An antibody Fv against biotin carboxyl carrier protein

The target is the biotin carboxyl carrier protein of acetyl-CoA carboxylase from Alphaproteobacteria, possibly just one domain of it: MVKKYNVDKDIIQKLTKAVKELTNTLKKNNLKKNTFEKVEINQPKRVKVDYPGALVSPMVGTVYLSPEPGKKTYIKKGQLIKKGDTLLIIEAMKTFNPIKAPKSGKIIKILVNDGESVEYGQPLIVIK

The starting binder is an antibody Fv: VH: QVQLQESGPGLVKPSQTLSLTCSFSGFSLSTTGIRVGWIRQPSGKGLEWLAYIMGNGTTGYNPSLKSRLTISKDTSKNQVSLKITSVTAADTAVYFCARTTVGGASYWGQGTLVTVSS VL: DIQMTQSTSSLSASVGDRVTITCRASQRIYKFLAWYQQKPGKAVKLLIYYTSYLESGVPSRFSGSGSGTDYTLTISSLQQEDFATYFCQQQRQLPFTFGQGTKLEIK

Folding the sequences together gives this model.
Amino acid sequence: MVKKYNVDKDIIQKLTKAVKELTNTLKKNNLKKNTFEKVEINQPKRVKVDYPGALVSPMVGTVYLSPEPGKKTYIKKGQLIKKGDTLLIIEAMKTFNPIKAPKSGKIIKILVNDGESVEYGQPLIVIK
Amino acid sequence: QVQLQESGPGLVKPSQTLSLTCSFSGFSLSTTGIRVGWIRQPSGKGLEWLAYIMGNGTTGYNPSLKSRLTISKDTSKNQVSLKITSVTAADTAVYFCARTTVGGASYWGQGTLVTVSS
Amino acid sequence: DIQMTQSTSSLSASVGDRVTITCRASQRIYKFLAWYQQKPGKAVKLLIYYTSYLESGVPSRFSGSGSGTDYTLTISSLQQEDFATYFCQQQRQLPFTFGQGTKLEIK
């Protein structure tokens, strides 16, 4: 009669998806652990500075900061932007995806390079 | 300066394999985001996108033709090749190769006519 | 596949006219649209990429606009050398399909 304990299906679906992604990532890392550790011993690990509130990548893919190599980038450090402005492009699964400003503000730092491979949740841009 | 040039057989008989080569200069497939692709145009008709290849070997194909298409590269020669198997008269067209990016096909060859005829 | 429709196959105009060519996608393409010019005996030329960015060396009388599914190429004051066939192409996803083309002819 009384629905006191509604479970938010959207939150549960997001948690389930995150757990599945984490599980899959851990399995891939375990399968490749010995190979990567040997190959990457001579490469310093990238130290990532924590950027709370940074715009993060919604997908795994390749970043493009301009419409074409050698051309003007969509954004630069210090630029004022409006909500909805195209900041960069991510190519994933044979599809080009615009990454749009989630809010108006100023570009404080661009955390990725043109042509860089990015992962789900990787910080891209700091906007204040 | 960026240049692309197509070479092909001119005339191909039905059911045979059409082989095309794109020779290019002024850029490298090693550059991230750069692709070489193929587009064709039957006489008096529109453009049909066929395939691309990237320096890392990644390919994309037109699904309607995928079973008949193979794109390959020879990076040391700055060449990209396209093969189309089991050709018919419907494959008669001018074939272009092009350098493509996120922004589209920025440089095109002049095209080479291929006629499929008995 | 994303179908690209150029509803006008042929358009007659005079030097000095303002000309608008339209292109409609069968689904949203998020401004991933390019415009090309084709003349007989000449290499195909990219004019506009990402809806509104002018390719280097293309005259400023060419401009592009649009969003969602509806896009346009505008020539603000038609010149003799602009009589050609114009194609749109979506760059959103494979296969990167073209419109049928719009032939711009002298009146």

Binder residues carry H: for the heavy chain or L: for the light chain, and target residues have no prefix. Numbering is sequential along each chain. The structures are modeled, and every effect on binding is a prediction drawn from them, not a measurement.

The site spans strands and loops. Y64, I89, F96 and P98 offer nonpolar surface, while E68, K71, E91, K94 and K100 supply charges. Each design is compared with the incumbent, the best design so far.

L:Y30V is worth a look, because it is predicted to leave binding about where it was. In CDR-L1, valine rests against P98 just as tyrosine does, so an aromatic ring seems unnecessary for that contact. The starting design remains the incumbent.

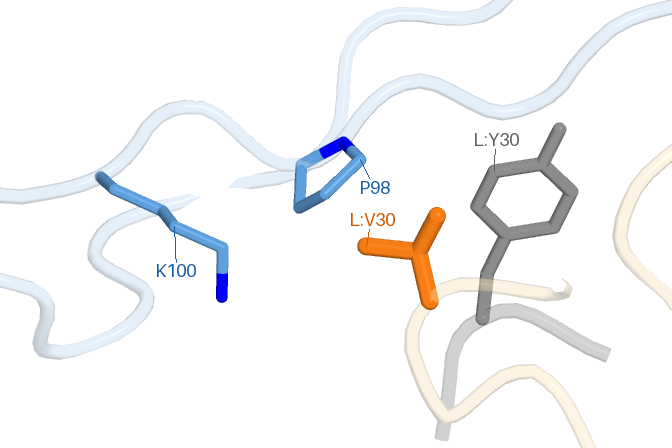
L:Y30V is shown with the old side chain in gray, the new one in orange, and target residues P98 and K100 in blue. Here and below, any dashes link polar atoms that lie close in one sampled model; the text counts only contacts that most of the models share.

With L:Y30E, the predicted affinity of the binder for the target rises. Glutamate keeps the contact with P98 and adds a salt bridge to K100. Neither tyrosine nor valine offers that lysine an opposite charge, which probably explains the gain. This design becomes the incumbent.

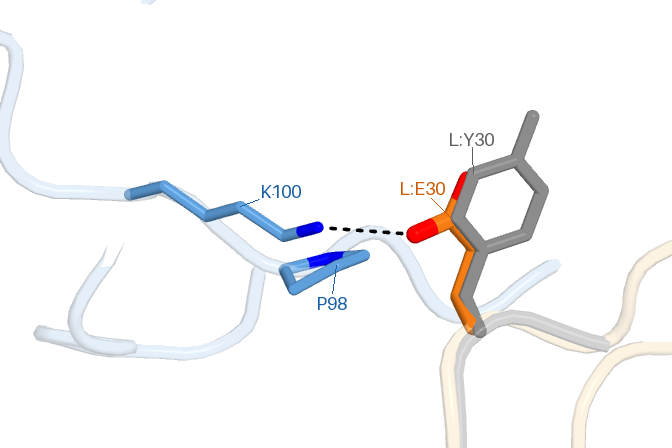
L:Y30E is shown with target residues P98 and K100.

Grafting L:F32L onto the incumbent improves its modeled grip on the target. The CDR-L1 phenylalanine touches I89, F96, N97 and P98, whereas leucine keeps only F96 and P98. Nearby, L:Y50 gains contact with P98 and L:R92 loses contact with T95. The smaller side chain may let its neighbors settle better, but the contacts alone do not explain the gain. The replacement is carried forward.

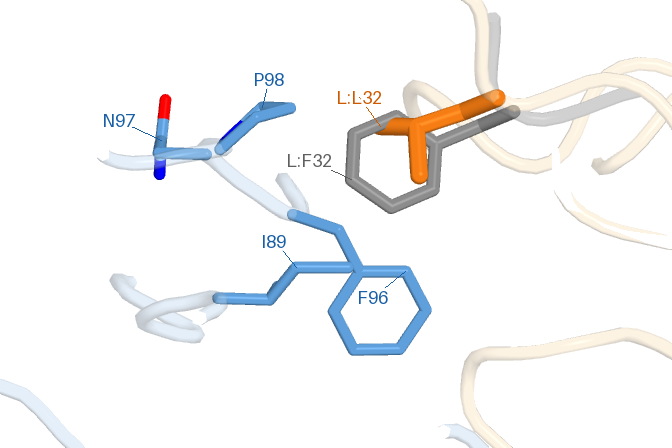
L:F32L is shown with target residues I89, F96, N97 and P98.

The interaction between the target and the L:R92G variant is predicted to suffer badly. In CDR-L3, arginine makes a backbone-to-backbone hydrogen bond with F96, a second bond to the F96 backbone, and another to N97. Glycine keeps only the first, and L:Q93 also loses contact with T95. The likely costs are poorer anchoring to this target strand and a more flexible loop. Arginine stays.

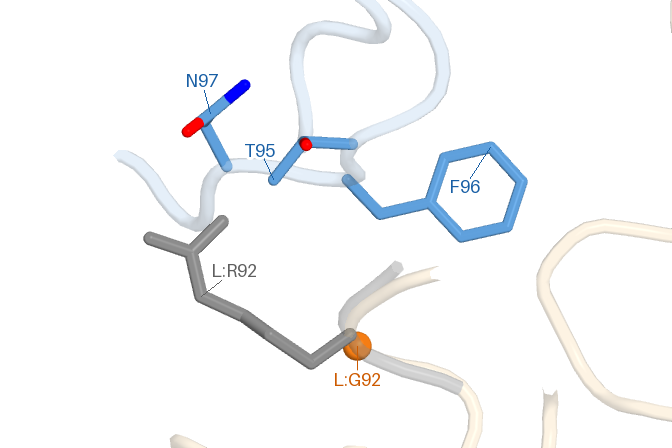
L:R92G is shown with target residues T95, F96 and N97.

L:E55Q deserves a look, because it hardly moves predicted binding. The CDR-L2 glutamate forms a salt bridge with K71, while neutral glutamine gives that up and only grazes E68. The bridge appears to bring little net benefit, perhaps because the glutamate also lies near the negative E68. The incumbent stands.

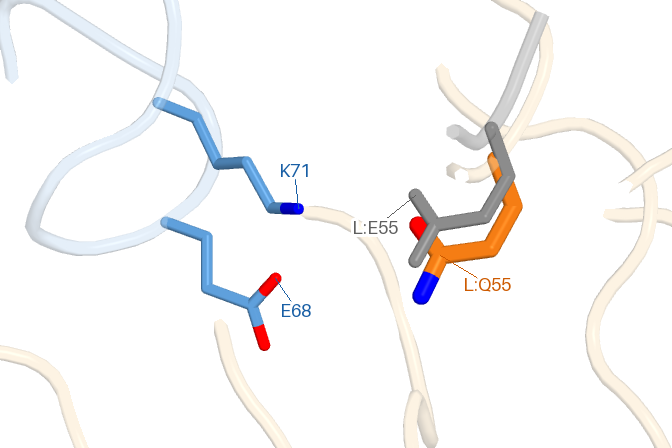
L:E55Q is shown with target residues E68 and K71.

With L:E55Y, the computed affinity stays about where it was. Tyrosine also forfeits the K71 bridge, but lies against E68 and hydrogen-bonds to it. Three quite different side chains fare alike here, which suggests a tolerant position. Glutamate is retained.

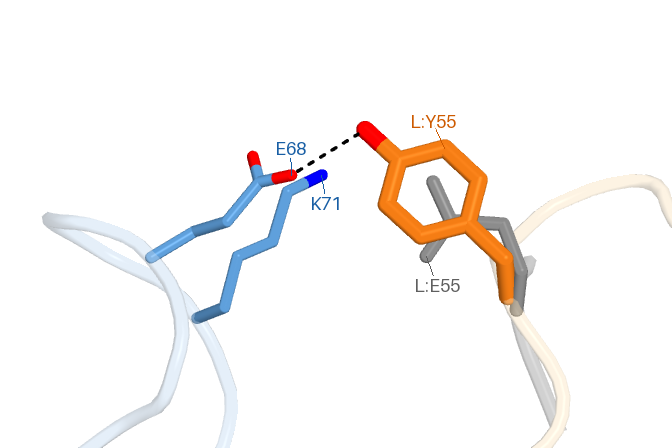
L:E55Y is shown with target residues E68 and K71.

Grafting H:G60D onto the incumbent greatly improves its predicted grip. Glycine in CDR-H2 has no lasting contact with the target, whereas aspartate forms a salt bridge with K94. Elsewhere, L:L94 gains contact with F96 as H:R35 loses it, and the bridge from L:E30 to K100 disappears. Giving K94 a charged partner is the likeliest source of the gain. This design is the new incumbent.

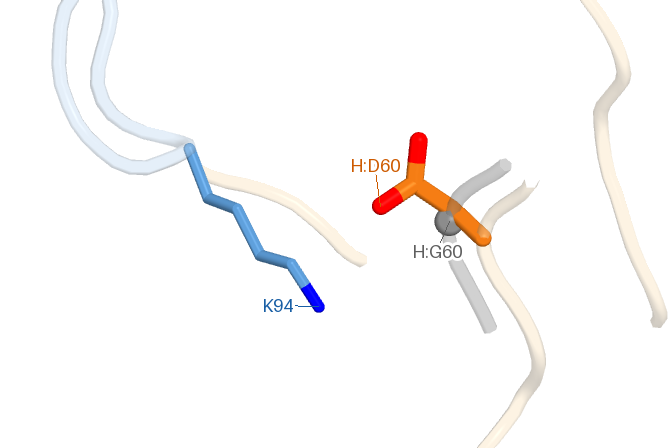
H:G60D is shown with target residue K94.

The modeled interaction between the target and the H:V102L variant is essentially unaffected. In CDR-H3, valine sits against P67, I89 and F96. Leucine keeps these, reaches Y64 and adds a backbone hydrogen bond with P67, while a hydrogen bond to E68 passes from H:S106 to H:T101. Valine may already cover the useful part of this nonpolar patch, and it stays.

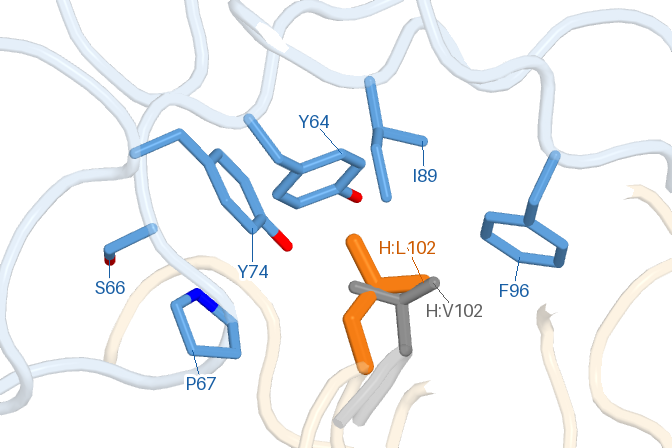
H:V102L is shown with target residues including Y64, P67, I89 and F96.

H:V102F merits a look, because it leaves expected binding much the same. The ring keeps valine's contacts and extends to Y64 and S66. The patch seems to have room for extra bulk without rewarding it, and the incumbent is unchanged.

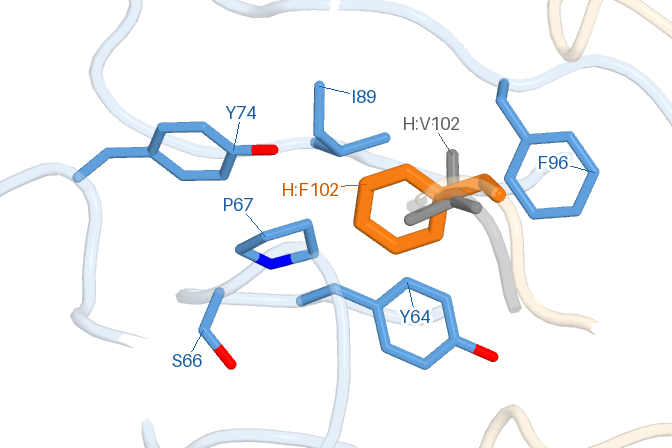
H:V102F is shown with target residues including Y64, S66, P67, I89 and F96.

With L:Q91H, the predicted affinity holds roughly steady. Glutamine and histidine alike only brush F96 from CDR-L3, so this side chain probably contributes little directly. Contacts gained elsewhere, including a hydrogen bond from L:Q93 to T95, bring no clear advantage. The replacement is not kept.

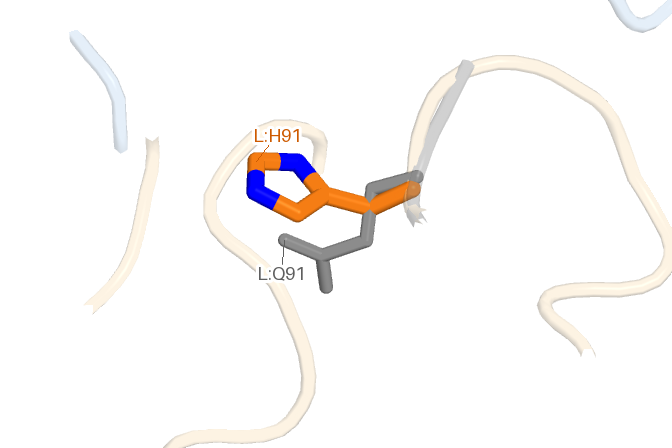
L:Q91H is shown with no target residue close enough to be drawn.

Grafting H:D60E onto the incumbent loosens its modeled grip. Glutamate preserves the salt bridge to K94 and also lies against that lysine. L:L94 loses contact with F96, although H:R35 regains it and H:V102 reaches Y64. The extra methylene may make the bridge costlier to hold in place, or disturb the packing around it. Aspartate stays.

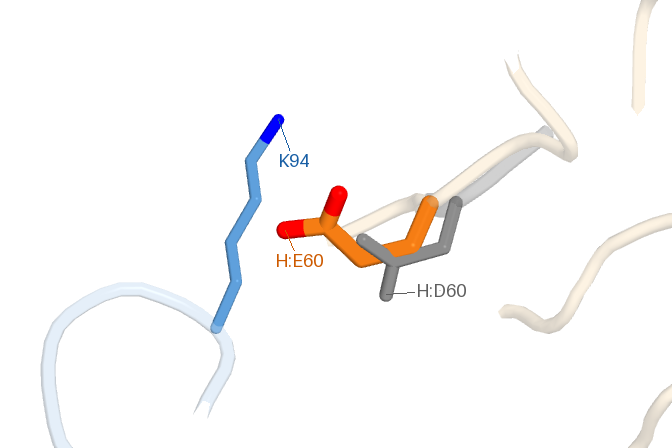
H:D60E is shown with target residue K94.

The interaction between the target and the H:R35K variant is predicted to suffer severely. Both residues bridge from CDR-H1 to E91, so charge alone does not explain the result. Elsewhere, L:L94 loses F96 and L:E55 comes close to the like-charged E68, though L:E30 regains K100. Arginine's flat guanidinium group may provide a hydrogen-bonding geometry that lysine's amine cannot. The incumbent stands.

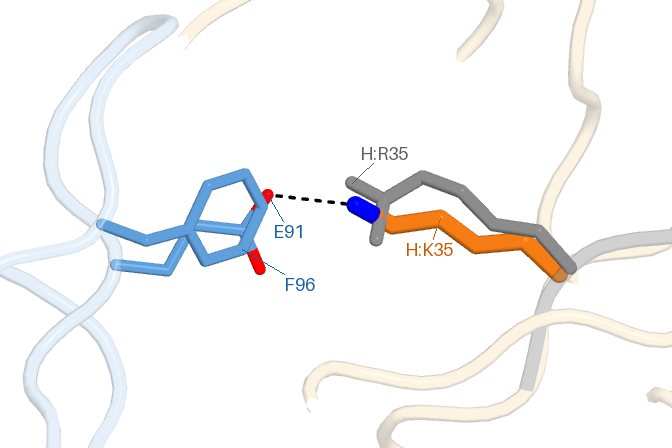
H:R35K is shown with target residues E91 and F96.

L:R92H is worth a look, because it scarcely shifts predicted binding. Histidine loses the hydrogen bond to N97 but keeps both bonds to the F96 backbone. Set beside glycine, this suggests that anchoring to F96, or simply having a side chain to restrain the loop, matters more than the positive charge or the N97 bond. Arginine is retained.

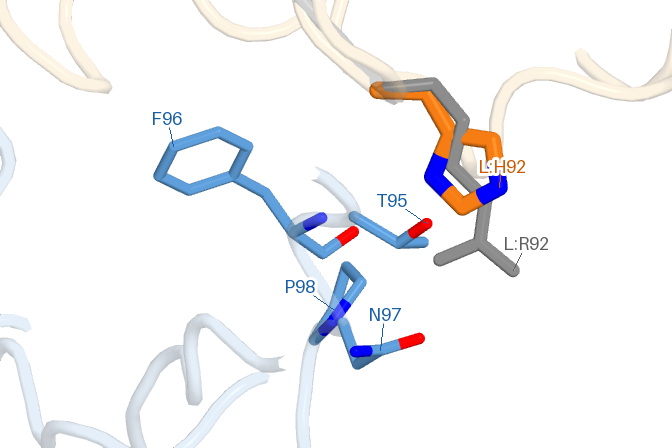
L:R92H is shown with target residues T95, F96, N97 and P98.

With H:V102I, the computed affinity stays much as it was. Isoleucine adds Y64 to valine's contacts with P67, I89 and F96. As with leucine and phenylalanine, wider nonpolar contact appears to add little, and valine stays.

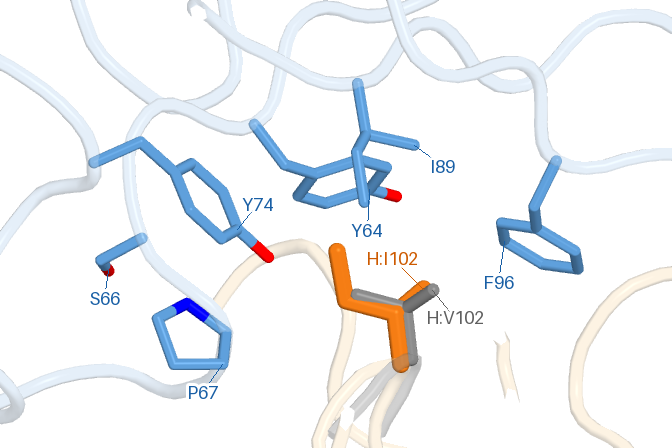
H:V102I is shown with target residues including Y64, P67, I89 and F96.

Grafting L:L94I onto the incumbent greatly loosens its predicted grip. The CDR-L3 leucine nestles against K94 and F96, and its backbone hydrogen-bonds to that of K94. Isoleucine keeps only the packing against K94. Because it branches closer to the backbone, it plausibly both misses F96 and distorts the hydrogen-bond geometry. Leucine stays.

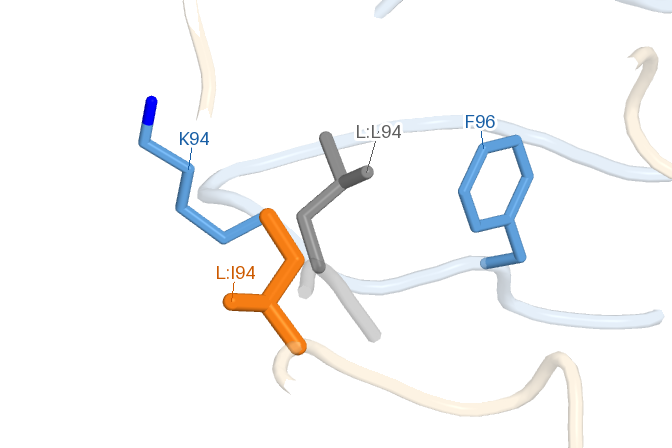
L:L94I is shown with target residues K94 and F96.

The best design overall is L:Y30E+L:F32L+H:G60D, which has a confidently modeled interface and is predicted to bind far better than the start: VH: QVQLQESGPGLVKPSQTLSLTCSFSGFSLSTTGIRVGWIRQPSGKGLEWLAYIMGNGTTDYNPSLKSRLTISKDTSKNQVSLKITSVTAADTAVYFCARTTVGGASYWGQGTLVTVSS VL: DIQMTQSTSSLSASVGDRVTITCRASQRIEKLLAWYQQKPGKAVKLLIYYTSYLESGVPSRFSGSGSGTDYTLTISSLQQEDFATYFCQQQRQLPFTFGQGTKLEIK

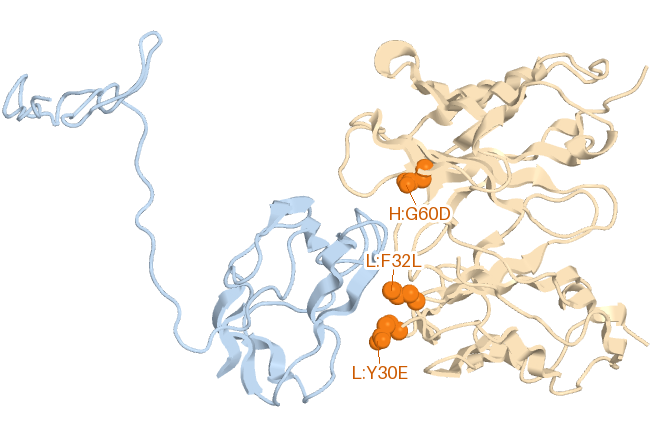
The final complex is shown with the target in pale blue, the binder in pale orange, and the side chains that differ from the start as orange spheres.

The predictions favor a binder that holds the target's stretch from E91 to P98 with well-fitted charges, backbone hydrogen bonds and nonpolar packing. That means arginine at H:35 facing E91, aspartate at H:60 facing K94, leucine at L:94 against K94 and F96, and arginine or histidine at L:92 along the F96 backbone. They also prefer leucine to phenylalanine at L:32, and glutamate to tyrosine at L:30, although its bridge to K100 is absent from the final model.

There is latitude at L:55 and L:91, and H:102 accepts every nonpolar side chain tried. The predictions disfavor glycine at L:92 and three seemingly conservative choices: lysine at H:35, glutamate at H:60 and isoleucine at L:94. At those three positions, side-chain length and shape appear to matter even when charge or hydrophobicity is preserved.